The target is a class I SAM-dependent methyltransferase from Roseibium aggregatum.

Target sequence: MITLDQVEKARRNYASLLRQFMIEGNSYHDRAPLLPHNLIRNCQLIVDRYELLKLIPKHGICAEIGTDKAAFAKKILELTDPKKLHIFELDTSRIEYENIQIAIEVGKCSVVEGDSAVNLSKFDDCFFDWVYIDGDHRYGGVKKDLEIAAQKVKQDGLIVLNDYTTWSPVGMTHCGVARAVNEFCIENNYELIFMAFQTMFYNDVVIRRVD

Starting antibody Fv, numbered sequentially along each chain: VH: DVQLQESGPSLVKPSQTLSLTCSVTGDSVSSGDWSWIRKFPGNRLEYMGYVDLSGITYYNPSLKSRISITRDTSKNQYYLDLNSVTTEDTATYYCANVALEYWGQGTLVTVSA VL: DIVLTQSPATLSVTPGNSVSLSCRASQSVSKYFHWYQQKSHESPRLLIKFVSELLSGIPSRFSGSGSGTDFTLSINSVETEDFGMYFCQQFDKQNKTFGGGTKLEIK

A model of the two together, with the target as the first chain:
Amino acid sequence: MITLDQVEKARRNYASLLRQFMIEGNSYHDRAPLLPHNLIRNCQLIVDRYELLKLIPKHGICAEIGTDKAAFAKKILELTDPKKLHIFELDTSRIEYENIQIAIEVGKCSVVEGDSAVNLSKFDDCFFDWVYIDGDHRYGGVKKDLEIAAQKVKQDGLIVLNDYTTWSPVGMTHCGVARAVNEFCIENNYELIFMAFQTMFYNDVVIRRVD
Amino acid sequence: DVQLQESGPSLVKPSQTLSLTCSVTGDSVSSGDWSWIRKFPGNRLEYMGYVDLSGITYYNPSLKSRISITRDTSKNQYYLDLNSVTTEDTATYYCANVALEYWGQGTLVTVSA
Amino acid sequence: DIVLTQSPATLSVTPGNSVSLSCRASQSVSKYFHWYQQKSHESPRLLIKFVSELLSGIPSRFSGSGSGTDFTLSINSVETEDFGMYFCQQFDKQNKTFGGGTKLEIK
Repeated sequence: MITLDQVEKARRNYASLLRQFMIEGNSYHDRAPLLPHNLIRNCQLIVDRYELLKLIPKHGICAEIGTDKAAFAKKILELTDPKKLHIFELDTSRIEYENIQIAIEVGKCSVVEGDSAVNLSKFDDCFFDWVYIDGDHRYGGVKKDLEIAAQKVKQDGLIVLNDYTTWSPVGMTHCGVARAVNEFCIENNYELIFMAFQTMFYNDVVIRRVD
Repeated sequence: DVQLQESGPSLVKPSQTLSLTCSVTGDSVSSGDWSWIRKFPGNRLEYMGYVDLSGITYYNPSLKSRISITRDTSKNQYYLDLNSVTTEDTATYYCANVALEYWGQGTLVTVSA
Repeated sequence: DIVLTQSPATLSVTPGNSVSLSCRASQSVSKYFHWYQQKSHESPRLLIKFVSELLSGIPSRFSGSGSGTDFTLSINSVETEDFGMYFCQQFDKQNKTFGGGTKLEIK
């Protein structure tokens, strides 16, 4: 039986090792640059990710990169009523197909197995009304997915990213999403237009091109 | 109302490619998902695959090395190509929407030397 | 793949009598289970979706039931227009499979 004292001892040991690792000159954290005011001045705070979906264009062609059990995909289908949702997932064995099975049967949803950057690159540029990124949370993976998604969304299309943070409290590890997003927005003139709260602060953020 | 109509040769020789056309009326090929199904002698049905509104395909694993489903949105048609056929590919071929609610009339293709 | 086994392969019935057609799955299937009718020289026709939901225009003498691995199509008081082939179909993930069919014929 595991006690709280055992958990706290493990946490202190982890913190000590990480501190020593960084003292030795190693890099660990993915620090996000601050966004200039003009890229955040239109950002609205939204109660949660489900209220956020009600603000996303309905009846469009959209994608979800990383679906896990497809629980959120079910909400996308219910709340945005898309013409088509393409799900990109490296490991489809975890999908709980009852969440999306009706949509697949009637042609509103498809599952594309494999590397998301490779598979997404096969679509025409400016194809999607919006893309939801929830795949690899490491900086390099997020950056790769974000760069491809930006090519594949329409000029006025939206990119939504899960886990807009520098730290994963459940995983007890660094998260690269906030760094990748902020660098991308600065480099490519994208603005944040929505931020949706989530428990444990794995917040969602919505970005679009500034015109 | 959606209507589907198969067309193509009724006789194909072994080792050749079986090629069929489905003409769609009452709906746009570019806004729907479209399937091919076949019925063998002895009444066994086999789902072959689909092409979706984005041009992404799904193929039955038993056929995936030989099958291609494509579309031409300007003609409002979609196509079946089945490579390297044998006499065991003799069947009635149907086009249908992905939900299998609307079916074509079917076309018998015989594979014979 | 899930294999659907229909029985009997042929069912002979006098019009006016009731029949039941069986479809057995090799592993448990959920509600994504459908029945099709195919009359001579016609295309398949969807009769019942989601185990028991009759499509519009299908006579009320048709009904579907079952769960898990065992599914039944029932026809109460068979009419002459009902003779033909009946297929069960399941949908799992992205794949659709059909049963081998039951031929309903006049006795």

All structures and binding effects described here are computed predictions, and none has been measured.

## Heavy Ser54Asn

The first mutation is Ser54Asn in CDR-H2. The serine hydrogen-bonds to target His86 and lies against Phe123 and Phe127. The predicted result is poorer binding, and the starting design is retained. The mutant cannot be placed reliably on the target, but asparagine may be too large for the space beside these rings.

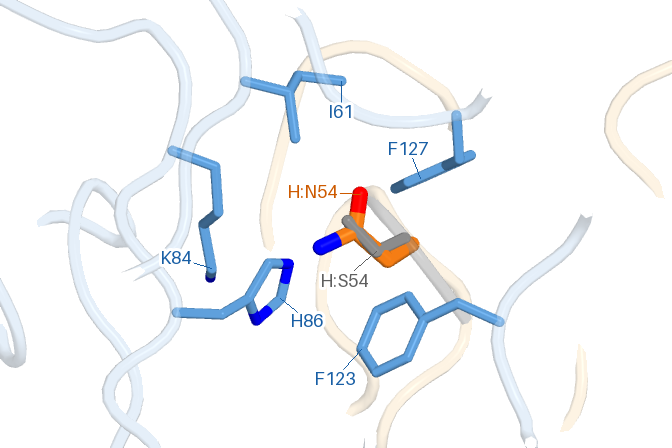
Heavy Ser54Asn, overlaid on the earlier pose near target His86, Phe123 and Phe127, with the old side chain gray, the new one orange and target residues blue. Throughout, dashed lines are the polar contacts of just the one model drawn; a bond that most other predictions lack is treated as absent in the text.

## Light Phe91Tyr

Phe91Tyr adds a hydroxyl to a CDR-L3 residue that contacts Gln101, Ile104 and Glu105 on a target helix and forms a backbone hydrogen bond with Gln101. In a word, the prediction is worse. The binding mode becomes uncertain, perhaps because the hydroxyl finds neither room nor a partner against the helix.

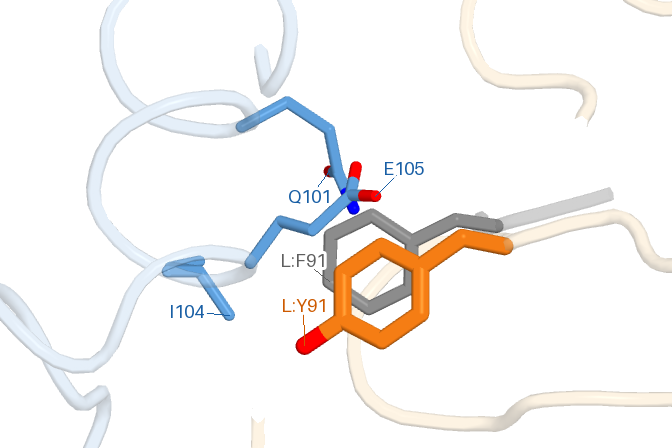
Light Phe91Tyr with target Gln101, Ile104 and Glu105.

## Light Lys93Val

Lys93Val replaces a CDR-L3 lysine that rests against target Tyr97 and makes a backbone hydrogen bond with Gln101. Compared with the best design so far, the mutant is expected to bind more weakly. No dependable pose emerges. A short, branched valine may fail to reach the aromatic ring as the long lysine chain does.

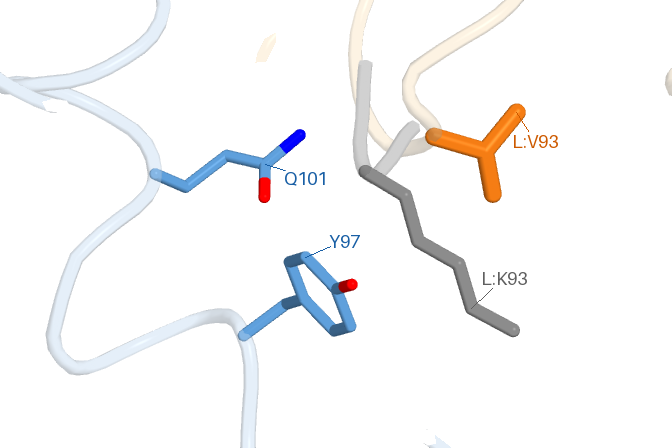
Light Lys93Val, overlaid on the earlier pose, with target Tyr97 and Gln101.

## Heavy Ser31Asp + Ala99Pro

In Ser31Asp + Ala99Pro, the CDR-H1 serine has no steady target contact, and the CDR-H3 alanine only grazes target Glu105 and Val106. Next to the best design so far, this mutant is predicted to bind better, and both mutations are carried forward. Asp31 forms a salt bridge with target Lys83, while Pro99 settles against Val106. Either the charge pairing or the nonpolar contact could account for the gain, since neither mutation is tested alone.

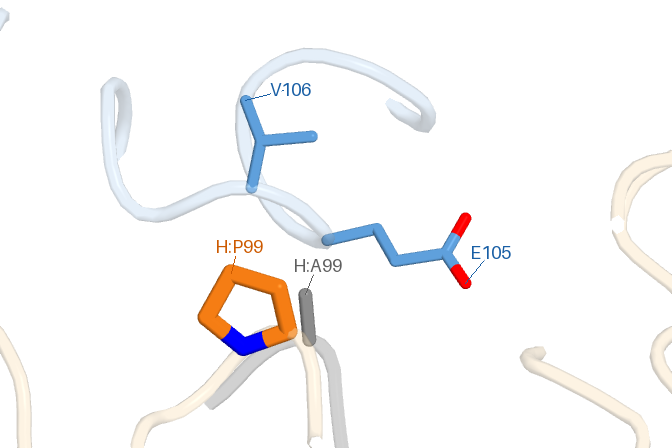
Heavy Ala99Pro with target Glu105 and Val106.

## Heavy Ile56Arg

Ile56Arg changes a CDR-H2 isoleucine that lies against target Phe123. The computed outcome is much poorer binding, and the mutation is discarded. The complex is poorly defined, but a long, charged side chain is plausibly a bad substitute for a compact hydrophobic one beside this ring.

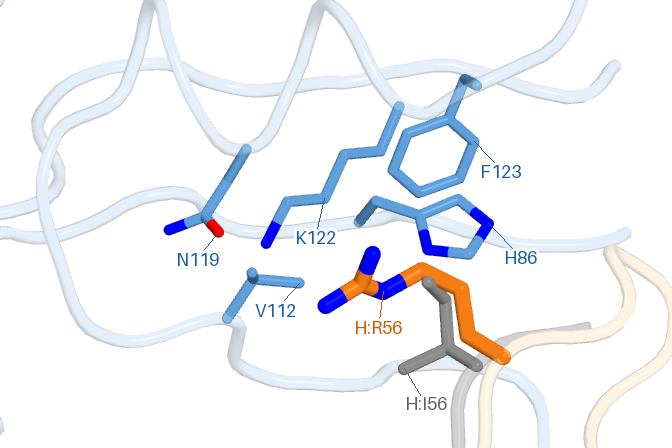
Heavy Ile56Arg with target Val112, Lys122 and Phe123.

## Light Tyr32Phe

Tyr32Phe removes the hydroxyl from a CDR-L1 residue touching target Gln101 and Ile102. The predicted effect is best summarized as neutral, and tyrosine stays. Phenylalanine keeps the same contacts, which suggests that the hydroxyl contributes little.

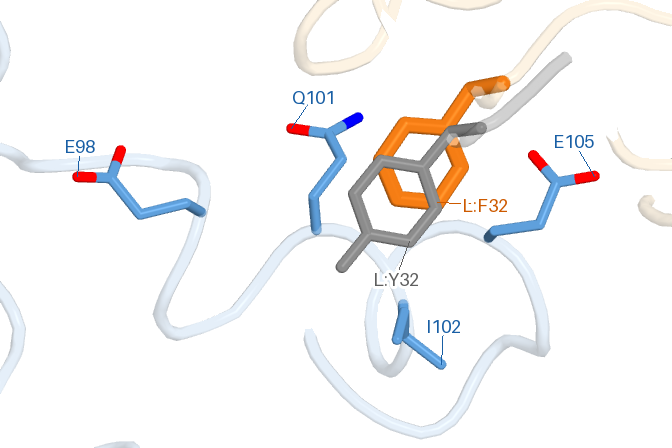
Light Tyr32Phe with target Gln101 and Ile102.

## Heavy Asp33Ile + light Gln94Arg

This mutant combines heavy Asp33Ile + light Gln94Arg. The aspartate, in CDR-H1, forms a salt bridge with target Lys84, and the glutamine, in CDR-L3, brushes Ile104 and Val111. Modelled binding is far weaker than that of the best design so far, and no clear pose is found. Isoleucine cannot keep the salt bridge, but the bulk and charge of the arginine may also be responsible.

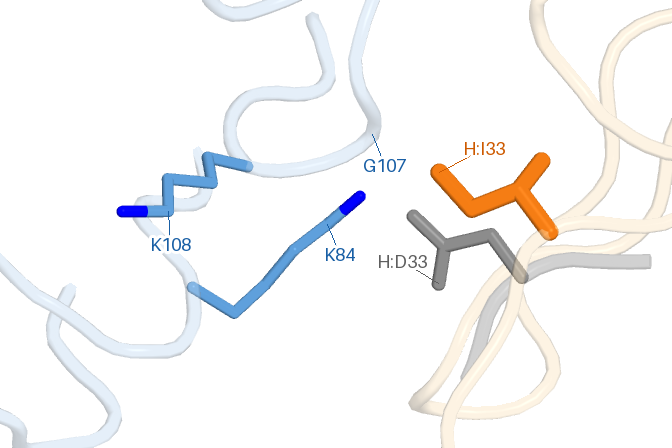
Heavy Asp33Ile with target Lys84, Gly107 and Lys108.

## Heavy Asp52Glu

Asp52Glu lengthens a CDR-H2 side chain that contacts target Lys84 and forms a salt bridge with it. The mutant is predicted to bind the target better and becomes the best design so far. Glu52 still touches Lys84, but exchanges the salt bridge for hydrogen bonds to His86 and Ser110 on the target's strands, while heavy Ser54 loses its own bond to His86. The extra methylene probably brings the carboxylate within reach of these polar partners.

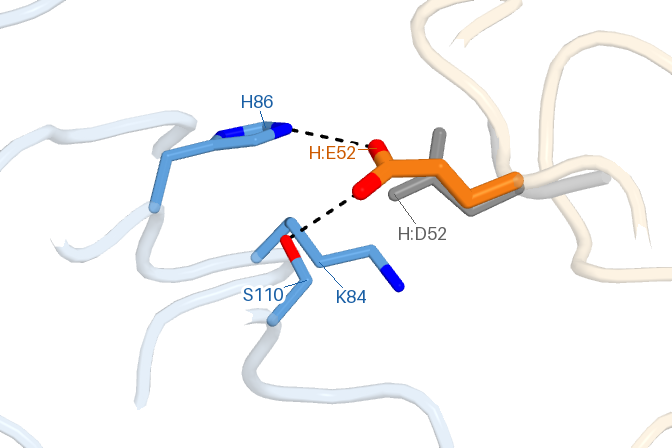
Heavy Asp52Glu with target Lys84, His86 and Ser110.

## Heavy Leu53Trp

Leu53Trp enlarges the neighboring CDR-H2 residue, which now sits against target Lys84 and Phe127. The prediction is for much poorer binding, so leucine is kept. With no trustworthy pose, the cause can only be inferred: the rigid indole may not fit a space that accommodates leucine.

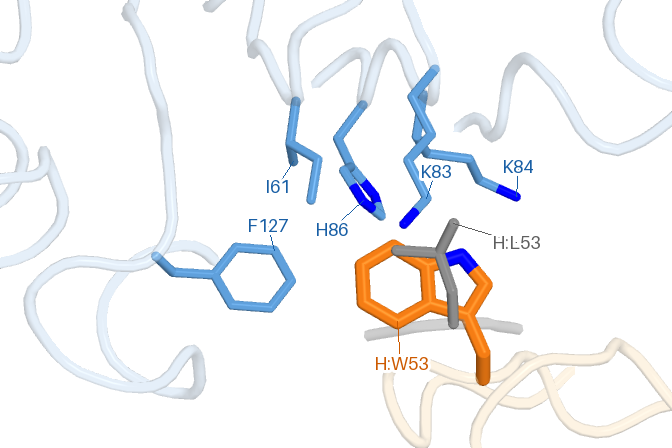
Heavy Leu53Trp with target Ile61, Lys84 and Phe127.

## Light Tyr32Glu

Tyr32Glu puts an acid in place of the ring that contacts target Gln101 and Ile102. In brief, the computed effect is neutral, and the mutation is not adopted. Glu32 keeps those contacts, touches Glu105 and hydrogen-bonds to the backbone of Ile102. Since phenylalanine also makes little difference, the position appears tolerant, although the new hydrogen bond may be offsetting a cost of placing an acid near Glu105.

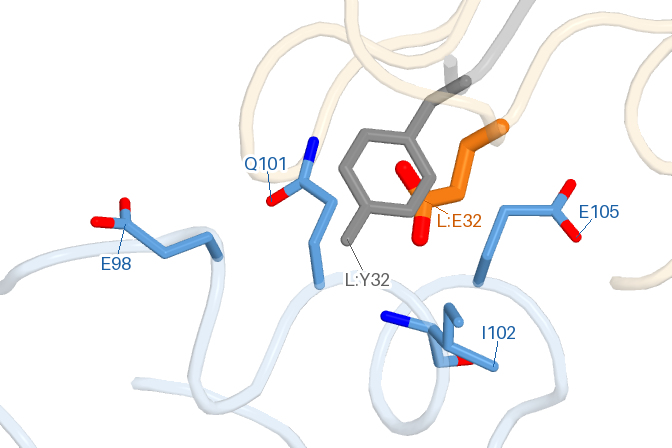
Light Tyr32Glu with target Gln101, Ile102 and Glu105.

## Heavy Ser54Gly

Ser54Gly removes a side chain that still contacts target Phe123 and Phe127 but no longer hydrogen-bonds to His86. Against the best design so far, the mutant is expected to bind more tightly, and it is carried forward. Gly54 makes only glancing contact with these residues. Elsewhere, heavy Ile56 gains a contact with target Val112, and light Gln94 loses a hydrogen bond to the backbone of Val111. The contacts alone do not explain the gain, but glycine may relieve crowding or let the loop turn more easily, consistent with the result for asparagine.

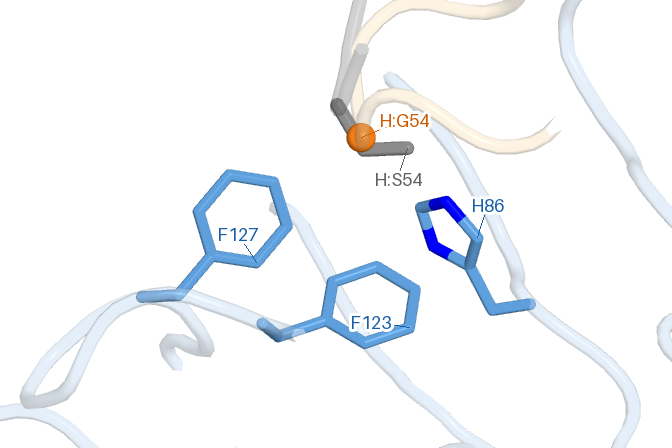
Heavy Ser54Gly with target His86, Phe123 and Phe127.

## Heavy Glu52Pro + Ile56Asn

Glu52Pro + Ile56Asn alters CDR-H2 on both sides of the glycine. Glu52 hydrogen-bonds to target His86 and Ser110, and Ile56 lies against Val112 and Phe123. The mutant is predicted to bind far worse than the best design so far, and its placement is unresolved. Proline cannot make the side-chain hydrogen bonds and may distort the loop, while asparagine puts a polar group against a hydrophobic surface. Their effects cannot be separated.

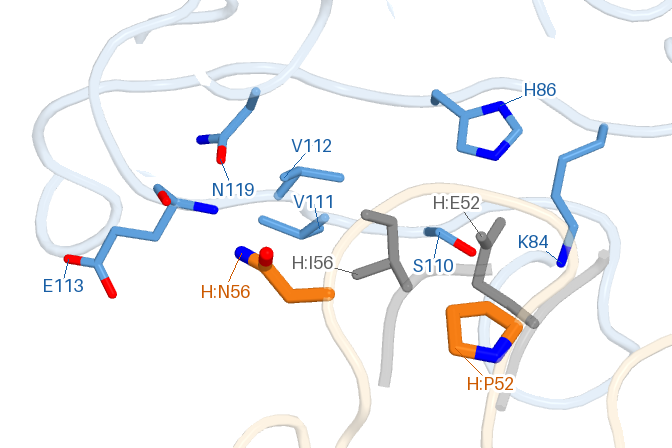
Heavy Glu52Pro + Ile56Asn, overlaid on the earlier pose, with target His86, Ser110 and Val112.

## Heavy Gly54Lys

Gly54Lys introduces a long, charged side chain where glycine skims target His86, Phe123 and Phe127. The modelled result is much poorer binding, and glycine stays. No convincing complex is obtained. Glycine, serine and the larger residues tried so far together suggest that there is very little room here.

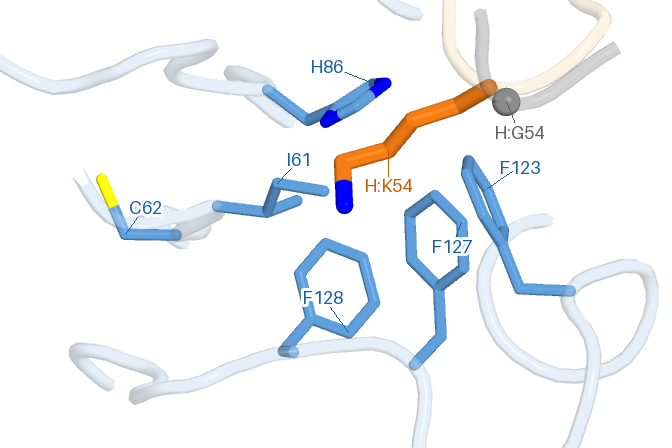
Heavy Gly54Lys, overlaid on the earlier pose, with target His86, Phe123 and Phe127.

## Light Asp92Tyr

Asp92Tyr replaces a CDR-L3 aspartate that makes only marginal contact with target Gln101. Put simply, the prediction is far better, and the mutant becomes the best design so far. Tyr92 lies against target Tyr97, and other contacts shift. Heavy Leu53 gains contact with Ile61 and Phe127, and light Phe91 regains its backbone hydrogen bond with Gln101. Contacts are lost between heavy Ile56 and Val112, light Tyr32 and Ile102, and light Phe91 and Ile104. The new aromatic pairing is the likeliest source of the gain, though removing an acid beside a glutamate-bearing helix may also help.

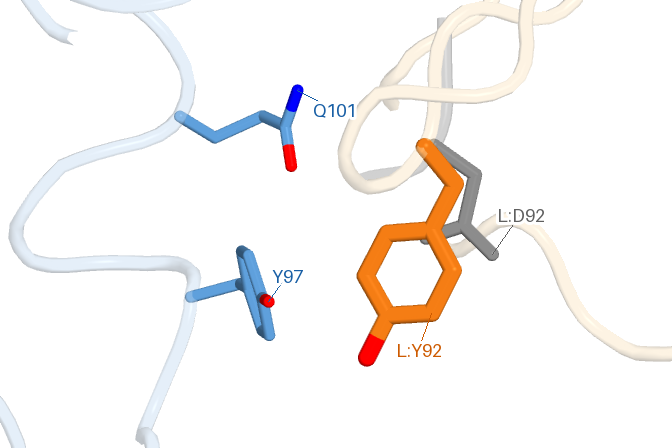
Light Asp92Tyr with target Tyr97 and Gln101.

## Heavy Asp31Leu + Gly54Arg

In Asp31Leu + Gly54Arg, the aspartate forms a salt bridge with target Lys83, and the glycine passes close to His86, Phe123 and Phe127. Relative to the best design so far, computed binding is far weaker, so neither mutation is kept. The pose is uncertain. Leucine gives up the salt bridge, but arginine alone might be enough to cause the decline, given the behavior of lysine at position 54.

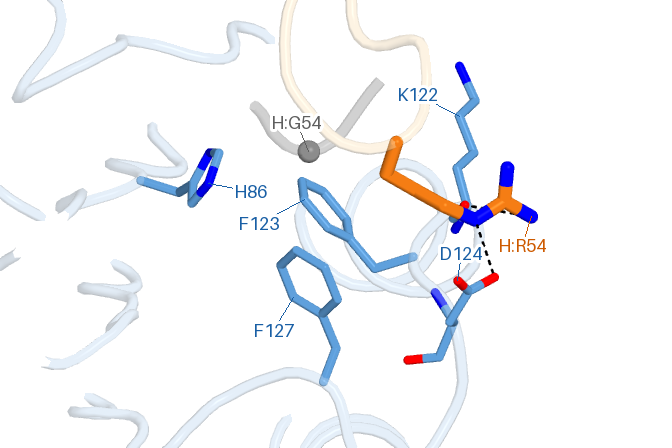
Heavy Gly54Arg with target His86, Phe123 and Phe127.

## Heavy Leu53Phe + Gly54Leu

Leu53Phe + Gly54Leu enlarges adjacent CDR-H2 residues. Leu53 contacts target Ile61, Lys83, Lys84 and Phe127, while Gly54 lightly touches His86, Phe123 and Phe127. The mutant is expected to bind far worse than the best design so far, and it adopts no well-defined pose. Both new residues are hydrophobic, like much of this patch, so crowding is a plausible cause, though it cannot be assigned to either one.

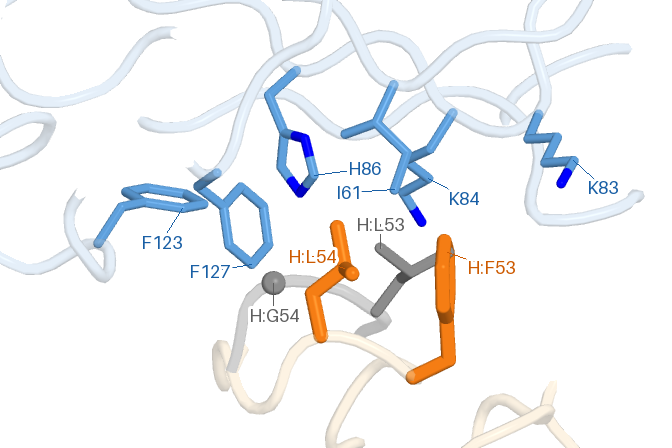
Heavy Leu53Phe + Gly54Leu with target Ile61, Lys84, His86, Phe123 and Phe127.

## Heavy Asp33Ser + light Phe91Asp

Heavy Asp33Ser + light Phe91Asp changes both chains. Asp33 pairs with target Lys84, and Phe91 contacts Gln101 and Glu105, with a backbone hydrogen bond to Gln101. The predicted outcome is much poorer binding, and the mutant is set aside. Its orientation on the target is unclear. Serine forfeits the salt bridge, and aspartate replaces a ring with a negative charge near Glu105, so either mutation could be costly.

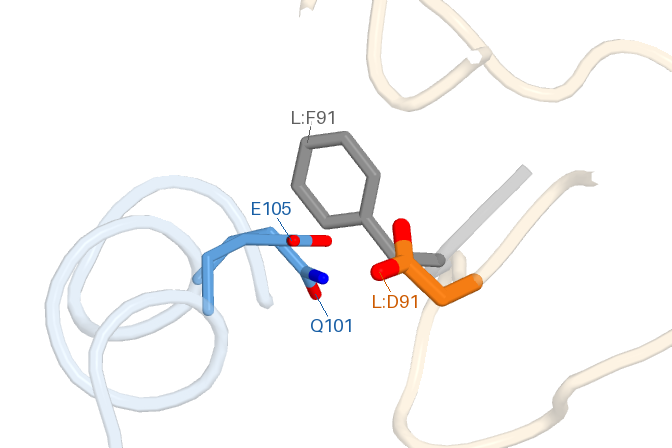
Light Phe91Asp with target Gln101 and Glu105.

## The resulting design

The best design overall carries heavy Ser31Asp + Asp52Glu + Ser54Gly + Ala99Pro and light Asp92Tyr. It is predicted to bind far better than the starting design, with a confidently modelled interface.

Final sequence: VH: DVQLQESGPSLVKPSQTLSLTCSVTGDSVSDGDWSWIRKFPGNRLEYMGYVELGGITYYNPSLKSRISITRDTSKNQYYLDLNSVTTEDTATYYCANVPLEYWGQGTLVTVSA VL: DIVLTQSPATLSVTPGNSVSLSCRASQSVSKYFHWYQQKSHESPRLLIKFVSELLSGIPSRFSGSGSGTDFTLSINSVETEDFGMYFCQQFYKQNKTFGGGTKLEIK

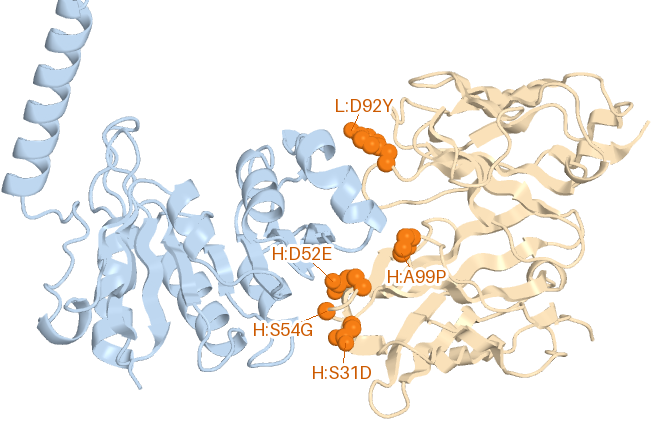
The final complex, with the target pale blue, the binder pale orange and side chains that differ from the start shown as orange spheres.

## What the predictions favor

On the heavy chain, the predictions favor acids facing the target's basic and polar residues: Asp31 for Lys83, Asp33 for Lys84, and the longer Glu52 for His86 and Ser110. The case for Asp31 and Asp33 rests on contacts and on paired mutations only. The patch formed by target Ile61, Phe123 and Phe127 suits medium-sized aliphatic residues at heavy 53 and 56, with glycine at 54. Heavy Pro99 adds a nonpolar contact with Val106, and heavy Tyr58 and light Gln94 hydrogen-bond to the backbone of Val111.

On the light chain, the predictions favor an aromatic residue at 92 and a long lysine at 93 against target Tyr97, with phenylalanine at 91 along Gln101 and Glu105. Light His34 and Lys96 meet Glu105 through a hydrogen bond and a salt bridge, respectively, and light Phe50 covers Ile102. Light 32 accepts tyrosine, phenylalanine or glutamate about equally.

The modelled results argue against enlarging heavy 53 or 54, placing arginine at heavy 56, adding a hydroxyl at light 91 or shortening light 93 to valine. Less directly, they also discourage removing the heavy-chain acids.